# Side-chain changes in a nanobody designed against a hemerythrin-related protein

The target was a hemerythrin-related protein from Desulfobulbales.

Target sequence: MAVIKWQDTYNTGVEHFDGEHQQIVELIDLMFFTLRDRSGKDVTEEACKEIISYTEQHFIREEQAMRAVAYPYLEEHIAEHSRLKAEMLKLQRGISNNFPKGAAKFYRFIHKWFIIHIQEMDKKYAPYCKEIPEQKCSAALLLAPQGDAKRAVSLC

Starting nanobody, numbered sequentially: QVQLQESGGGLVQAGGSLRLSCAASGSILRILRMDWDRQAPGKQRELVATIFIFGLIFYADSVKGRFTISRDNAKNTVYLQMNSLKPEDTAVYYCNALVRLPNGDYDRYWGQGTQVTVSS

This is the structural model for those sequences.
């Protein structure tokens, strides 16, 4: 497997989430190097936990933003996020249970899935974020862990 | 060009403490992971501790509870606090980092090593 090279076509146009998507790609790439360098199962399991934790927080922020802009397909998007989470947790349990190549299976899953999810689902909410008044987008950002007012404006 | 510079090694009696530092310099977009490795005479290099980009930490079993890795992101510097040192900890300690360069490429860099000697 090769690292994910970020392409401009992966950008949704919502700057805050484009930045978070790039950070997730960096974590996926970190997982690749951890596996290639044979850093050991405990190190690769910690890298896996970091991907899961950051991705879960990212989904929470996306769903809050989609709700704030009244995105009509929010429930379908939440269901897809729930399916990803369930599969990541299943694969994480395979690592914990010492299943052969468990960390590699986790990596291959997220590496394949994540860019497809951006292109097929995340891009669909972006026009709604551009068409909604700034104050609604600001409220969604204020619920994020970093409630920075400048970041709330850039989300819109 | 990225360079890693280790410091803080030396001679210490068993039970003593040392603090190693590793400063990264050069054209760096982001540091994804920093490691401390060690190599004792006649032995294979082994991973001692890792700190990941968002703060998760790993320690080798042989050093848990005695060694602490930390970092200062403003200085691009990682530290290894080594307490309760044993003669078995005698080794050359190497810092290494997985770095994302401004052009988007990833590369791994190693320091030159710093000697730690623990006398009985």
């Amino acid at each position: 497997m090769a690292v994910i090279k970020w392409q401009d076509t992966y950008n949704t146009g919502v700057e805050h989430f484009d930045g978070e998507h790039q950070q997730i790609v960096e974590l996926i790439d970190l997982m690749f190097f951890t596996l290639r360098d044979r850093s050991g199962k405990d190190v690769t399991e910690e890298a896996c936990k970091e991907i899961i934790s950051y991705t879960e927080q990212h989904f929470i922020r996306e769903e809050q933003a989609m709700r704030a802009v009244a995105y009509p397909y929010l429930e379908e998007h939440i269901a897809e996020h729930s399916r990803l989470k369930a599969e990541m947790l299943k694969l994480q349990r395979g690592i914990s249970n010492n299943f052969p190549k468990g960390a590699a299976k986790f990596y291959r899953f997220i590496h394949k899935w994540f860019i497809i999810h951006i292109q097929e689902m995340d891009k669909k909410y972006a026009p709604y974020c551009k068409e909604i008044p700034e104050q609604k987008c600001s409220a969604a950002l204020l619920l994020a862990p970093q409630g920075d007012a400048k970041r709330a404006v850039s989300l819109c | 060009q990225v360079q890693l510079q280790e410091s803080g090694g030396g001679l210490v009696q068993a039970g003593g403490s040392l603090r190693l530092s590793c400063a990264a310099s050069g054209s760096i977009l982001r540091i994804l992971r920093m490691d401390w490795d060690r190599q004792a005479p006649g032995k294979q290099r082994e991973l001692v501790a890792t700190i990941f980009i968002f703060g998760l930490i790993f320690y080798a079993d042989s050093v848990k509870g005695r060694f602490t890795i930390s970092r200062d992101n403003a200085k691009n510097t990682v530290y290894l606090q080594m307490n309760s040192l044993k003669p078995e900890d005698t080794a050359v300690y190497y810092c290494n980092a997985l770095v994302r360069l401004p052009n988007g490429d990833y590369d791994r860099y190693w320091g030159q090593g710093t000697q730690v000697t623990v006398s009985s």

Every structure and outcome here came from computation, not experiment.

## Y106W

With Y106W, the complex was predicted to form far less readily. Binder Y106, in CDR3, had rested against target V3, D29 and F33 and hydrogen-bonded to D29. Tryptophan is larger and lacks the hydroxyl, and either difference may have mattered. The mutant could not be placed reliably.

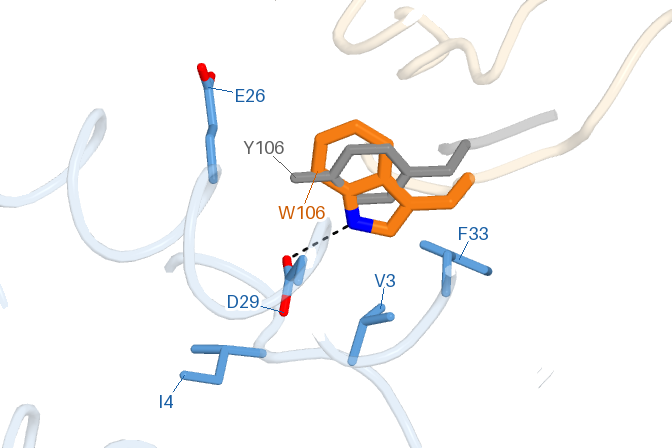
Y106W near target V3, D29 and F33, with the old side chain gray, the new one orange and target residues blue. Here and below, any dashes link polar atoms that lie close in one sampled model; the text goes by what most predictions agree on, which may be fewer bonds.

## F54M, F58R and Y106T

This mutant had lower predicted affinity than the template, the best design so far. Binder F54 had contacted target L27 and E50, and binder F58 target D42 and V43. Both CDR2 rings went, along with the tyrosine. Without a dependable pose, no single change could be blamed.

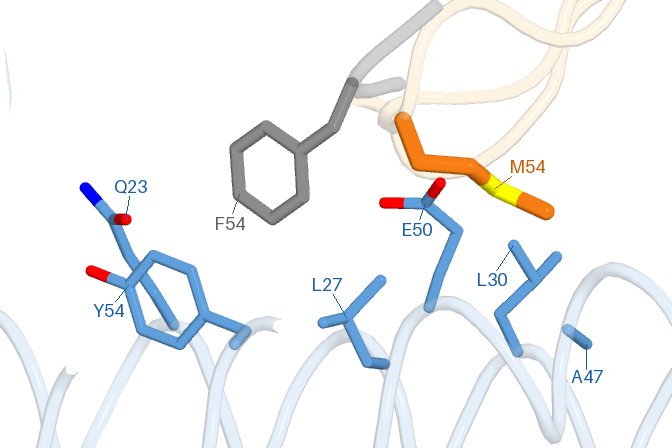
F54M near target L27, E50 and Y54.

## F58I

Bearing F58I, the binder was predicted to bind more strongly, and it became the template. Isoleucine kept target V43 but gave up D42. Binder R33 gained a salt bridge to target D37, and binder L56 reached V43. The smaller side chain may have let its neighbors settle closer.

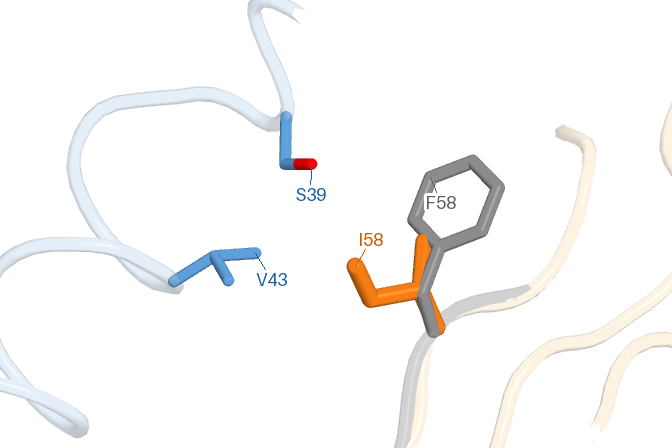
F58I near target S39 and V43, with the old binder overlaid on the new pose.

## L98H, G104M and Y106M

Judged against the template, these CDR3 changes greatly diminished predicted binding. Binder L98 and Y106 had both covered target F33, while binder G104 had no stable contact. No reliable pose emerged. Disturbed packing or lost glycine flexibility could have contributed.

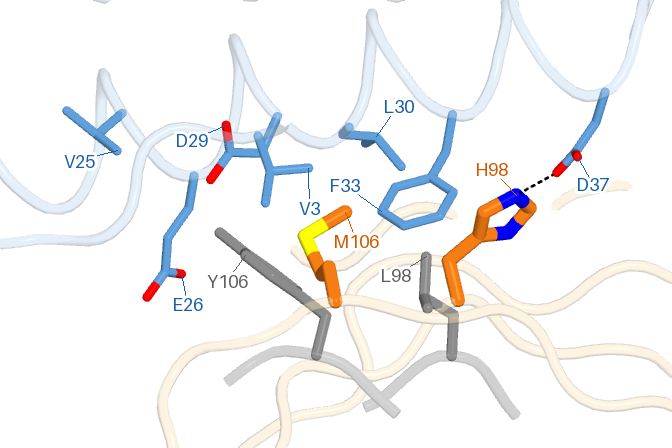
Y106M and L98H near target D29, L30 and F33.

## L32H, L98F and R100N

Once these changes were made, the binder was expected to bind far worse. Binder L32, in CDR1, had touched target E26 and L30, and binder L98 target F33. Asparagine could not reproduce the salt bridge from binder R100 to target E26. The pose was uncertain and the effects inseparable.

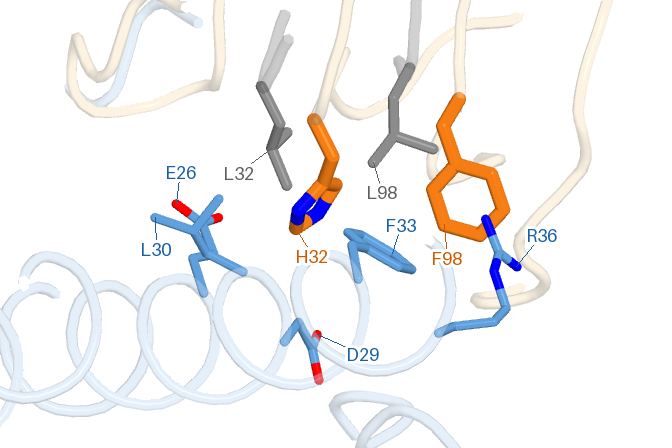
L32H and L98F near target E26, L30 and F33.

## F54L

With F54L, the complex was predicted to form less readily. The phenylalanine had contacted target L30, E46, A47 and E50. In a shifted pose, leucine met target L27, E50 and Y54, with a backbone hydrogen bond to E50. Binder R33 lost its salt bridge and binder L56 left target V43, perhaps outweighing the gains.

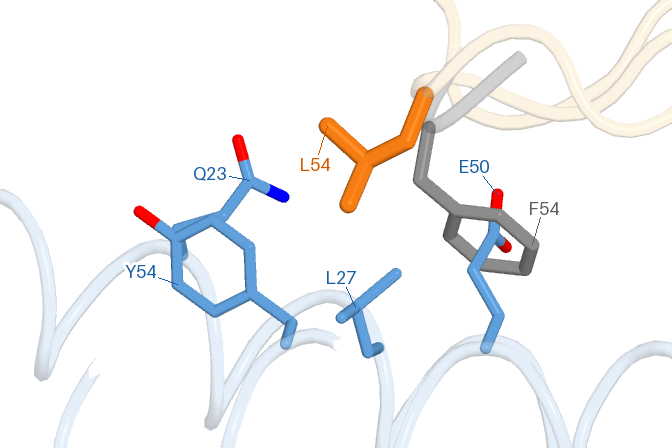
F54L near target L27, E50 and Y54, with the old binder overlaid on the new pose.

## L56S

The L56S mutant had much higher predicted affinity and became the template. The CDR2 leucine had lain against target V43 and E46, whereas serine hydrogen-bonded to E46. A small hydroxyl group probably suited this acidic surface better. Binder F52 also gained target L30 and E46, although binder R33 lost its salt bridge.

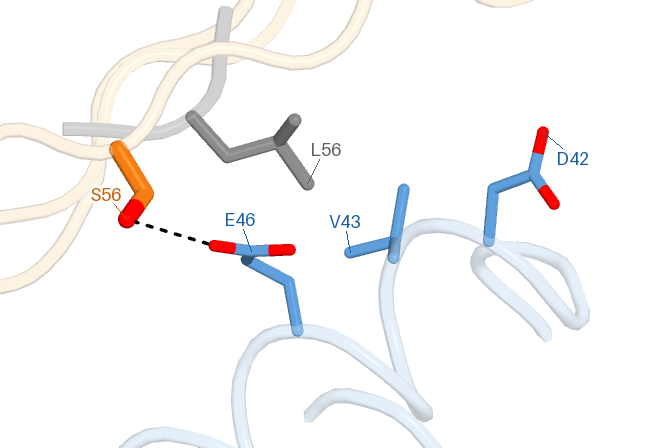
L56S near target D42, V43 and E46.

## R30G, F52Y and F54Y

Bearing these changes, the binder was predicted to bind far less strongly, with no trustworthy pose. Glycine removed the salt bridge from binder R30 to target E26. Both binder phenylalanines had touched target L30, where added hydroxyls might have been costly to bury.

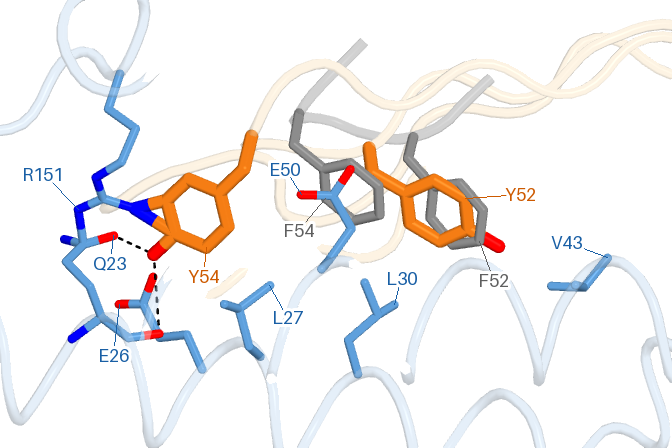
F54Y and F52Y near target L27, L30, V43 and E50.

## F52L

Judged against the template, F52L left predicted binding about unchanged and was not kept. Leucine retained target L30 and E46 but traded V43 for A47 and E50. Binder F54 gained a backbone hydrogen bond to target E50, while binder S56 lost its bond to target E46. The exchanges apparently balanced.

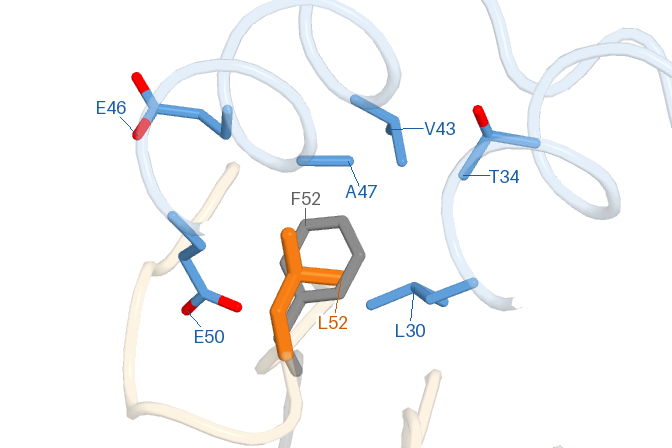
F52L near target L30, V43, E46, A47 and E50.

## R108Y

With R108Y in CDR3, the binder was expected to bind far worse. Arginine had packed against target D37 and formed a salt bridge with it. Tyrosine offered only a hydrogen bond, suggesting that the positive charge mattered. Two CDR2 contacts also disappeared.

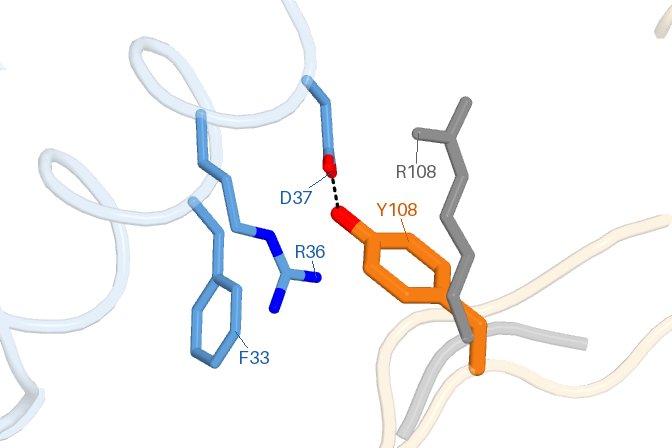
R108Y near target F33, R36 and D37.

## L29F, F52L and I53L

With these changes, the complex was predicted to form more readily, and all three entered the template. Binder positions 29 and 53 had lacked stable contacts. Now binder F29 grazed target Q22 and E26, and binder L53 met target L27, plausibly extending the hydrophobic interface. Binder L52 again contacted target L30, E46, A47 and E50. Since F52L alone had been neutral, the gain seemed to need at least one of its companions.

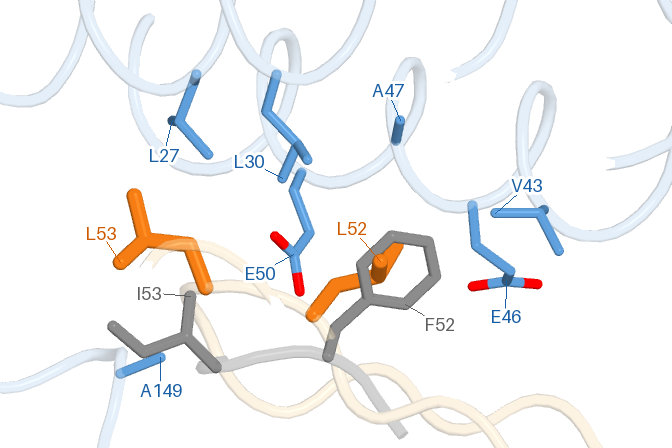
F52L and I53L near target L27, L30, A47 and E50.

## L52F, G55T and S56A

This mutant had much lower predicted affinity. Phenylalanine added target V43, but the backbone hydrogen bond from binder G55 to target E50 vanished, and threonine scarcely reached that residue. Alanine kept its backbone bond to E50 but lacked serine's side-chain bond. Thinning this network may have contributed.

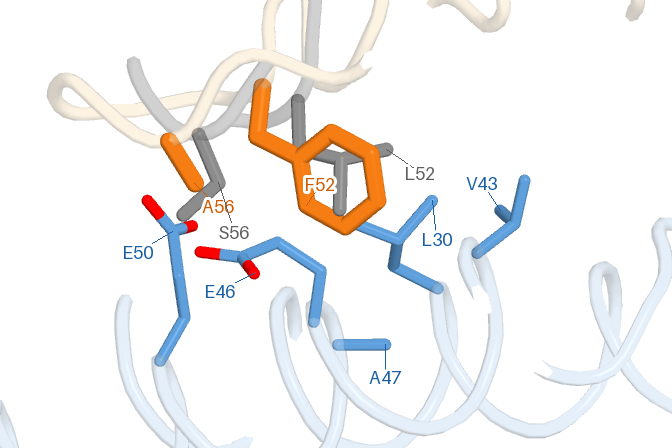
L52F and S56A near target V43, E46 and E50.

## F54M

Bearing F54M, the binder was predicted to bind about as strongly, and the template stayed. Methionine preserved the contacts with target Q23, E50 and Y54, including the backbone hydrogen bond, and added target L27. An aromatic ring therefore seemed dispensable in this template.

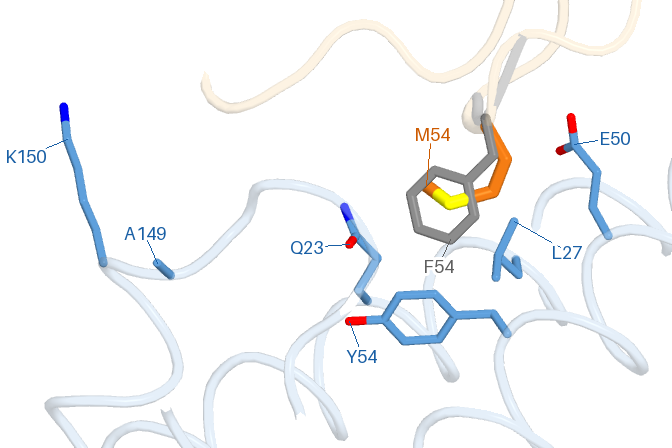
F54M near target Q23, L27, E50 and Y54.

## L52F

Judged against the template, L52F diminished predicted binding. Phenylalanine kept all of leucine's partners and added target V43, so the contacts did not explain the decline. The reverse swap had been neutral earlier, suggesting that the preference for leucine depended on binder F29 or L53.

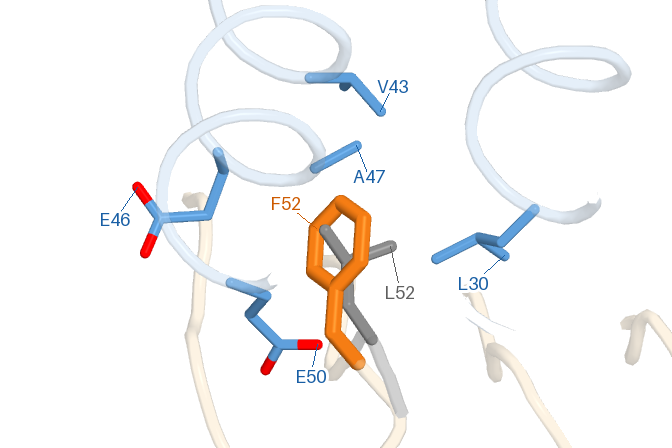
L52F near target L30, V43, E46 and A47.

## I58S

With I58S, the binder was expected to bind about equally well, and the change was not kept. In this template, isoleucine touched target D42, V43 and E46, while serine touched only V43. Bulk here apparently added little.

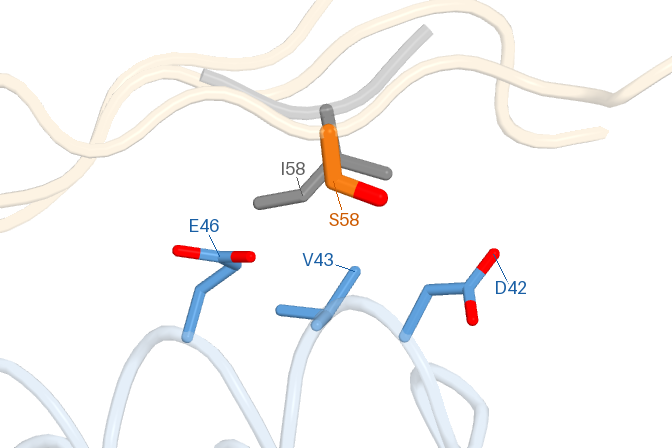
I58S near target D42, V43 and E46.

## F54T, S56I and L98F

With these changes, the complex was predicted to form far less readily. They shortened the side chain facing target Q23 and Y54, removed a hydroxyl bonded to target E50, and enlarged the residue against target F33. No credible pose remained to tell their effects apart.

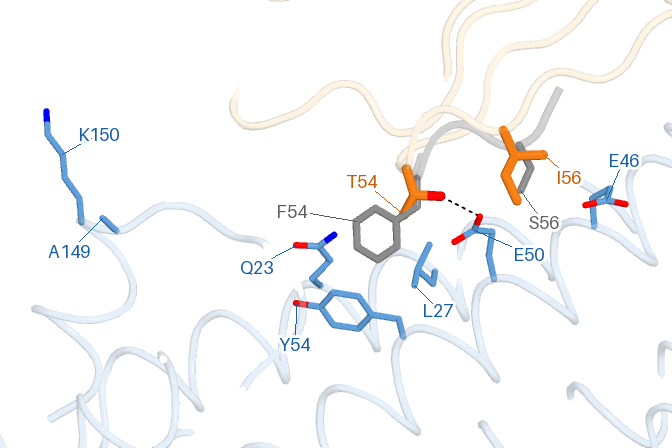
F54T and S56I near target Q23, E46, E50 and Y54.

## Y106F

The Y106F mutant had much lower predicted affinity. The ring still lay against target V3, D29 and F33, but the hydrogen bond to D29 was gone. Although a few other contacts shifted, this pointed to the hydroxyl as important, consistent with the declines in every other mutant lacking this tyrosine.

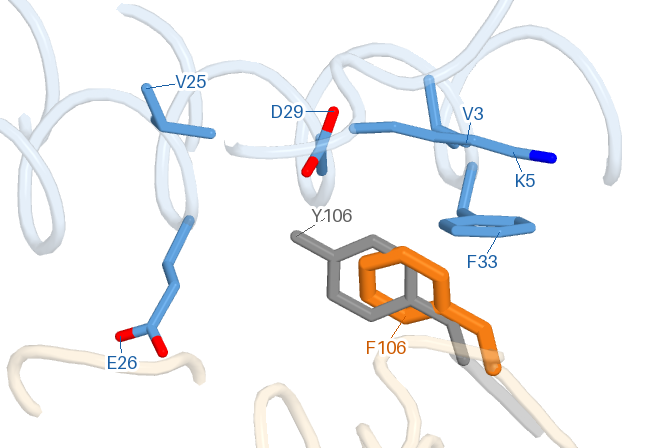
Y106F near target V3, D29 and F33.

## The best design

The best design carried L29F, F52L, I53L, L56S and F58I. It had a confidently modelled interface and was predicted to bind far better than the starting nanobody.

Final sequence: QVQLQESGGGLVQAGGSLRLSCAASGSIFRILRMDWDRQAPGKQRELVATILLFGSIIYADSVKGRFTISRDNAKNTVYLQMNSLKPEDTAVYYCNALVRLPNGDYDRYWGQGTQVTVSS

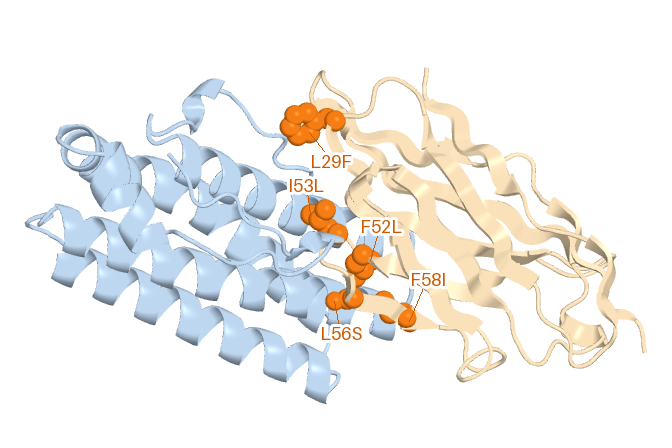
The final complex, with the target pale blue, the binder pale orange and the changed side chains as orange spheres.

## What the target wanted

The predictions favored hydrophobic cover for target L27, L30 and F33, bordered by partners for its acidic residues. In CDR3, binder position 106 needed tyrosine, with its ring on target F33 and its hydroxyl at target D29. Position 108 favored arginine opposite target D37. Binder R30 and R100 paired with target E26, and binder L32 and L98 covered target L30 and F33, though none was changed alone. Binder R33 and D105, bonded to target S39 and K5, were never varied.

In the binder's CDR2, the predictions favored serine at 56 near target E46 and E50, and leucine at 52 once F29 and L53 were present. Binder G55 supplied a backbone bond to target E50. Position 54 accepted phenylalanine or methionine, and position 58 isoleucine or serine.

The changes to avoid, by these predictions, were replacing binder Y106, removing the charge of binder R108, and restoring bulk at 56 or a ring at 58. Leucine at 54 also fared worse in the one template where it was tried.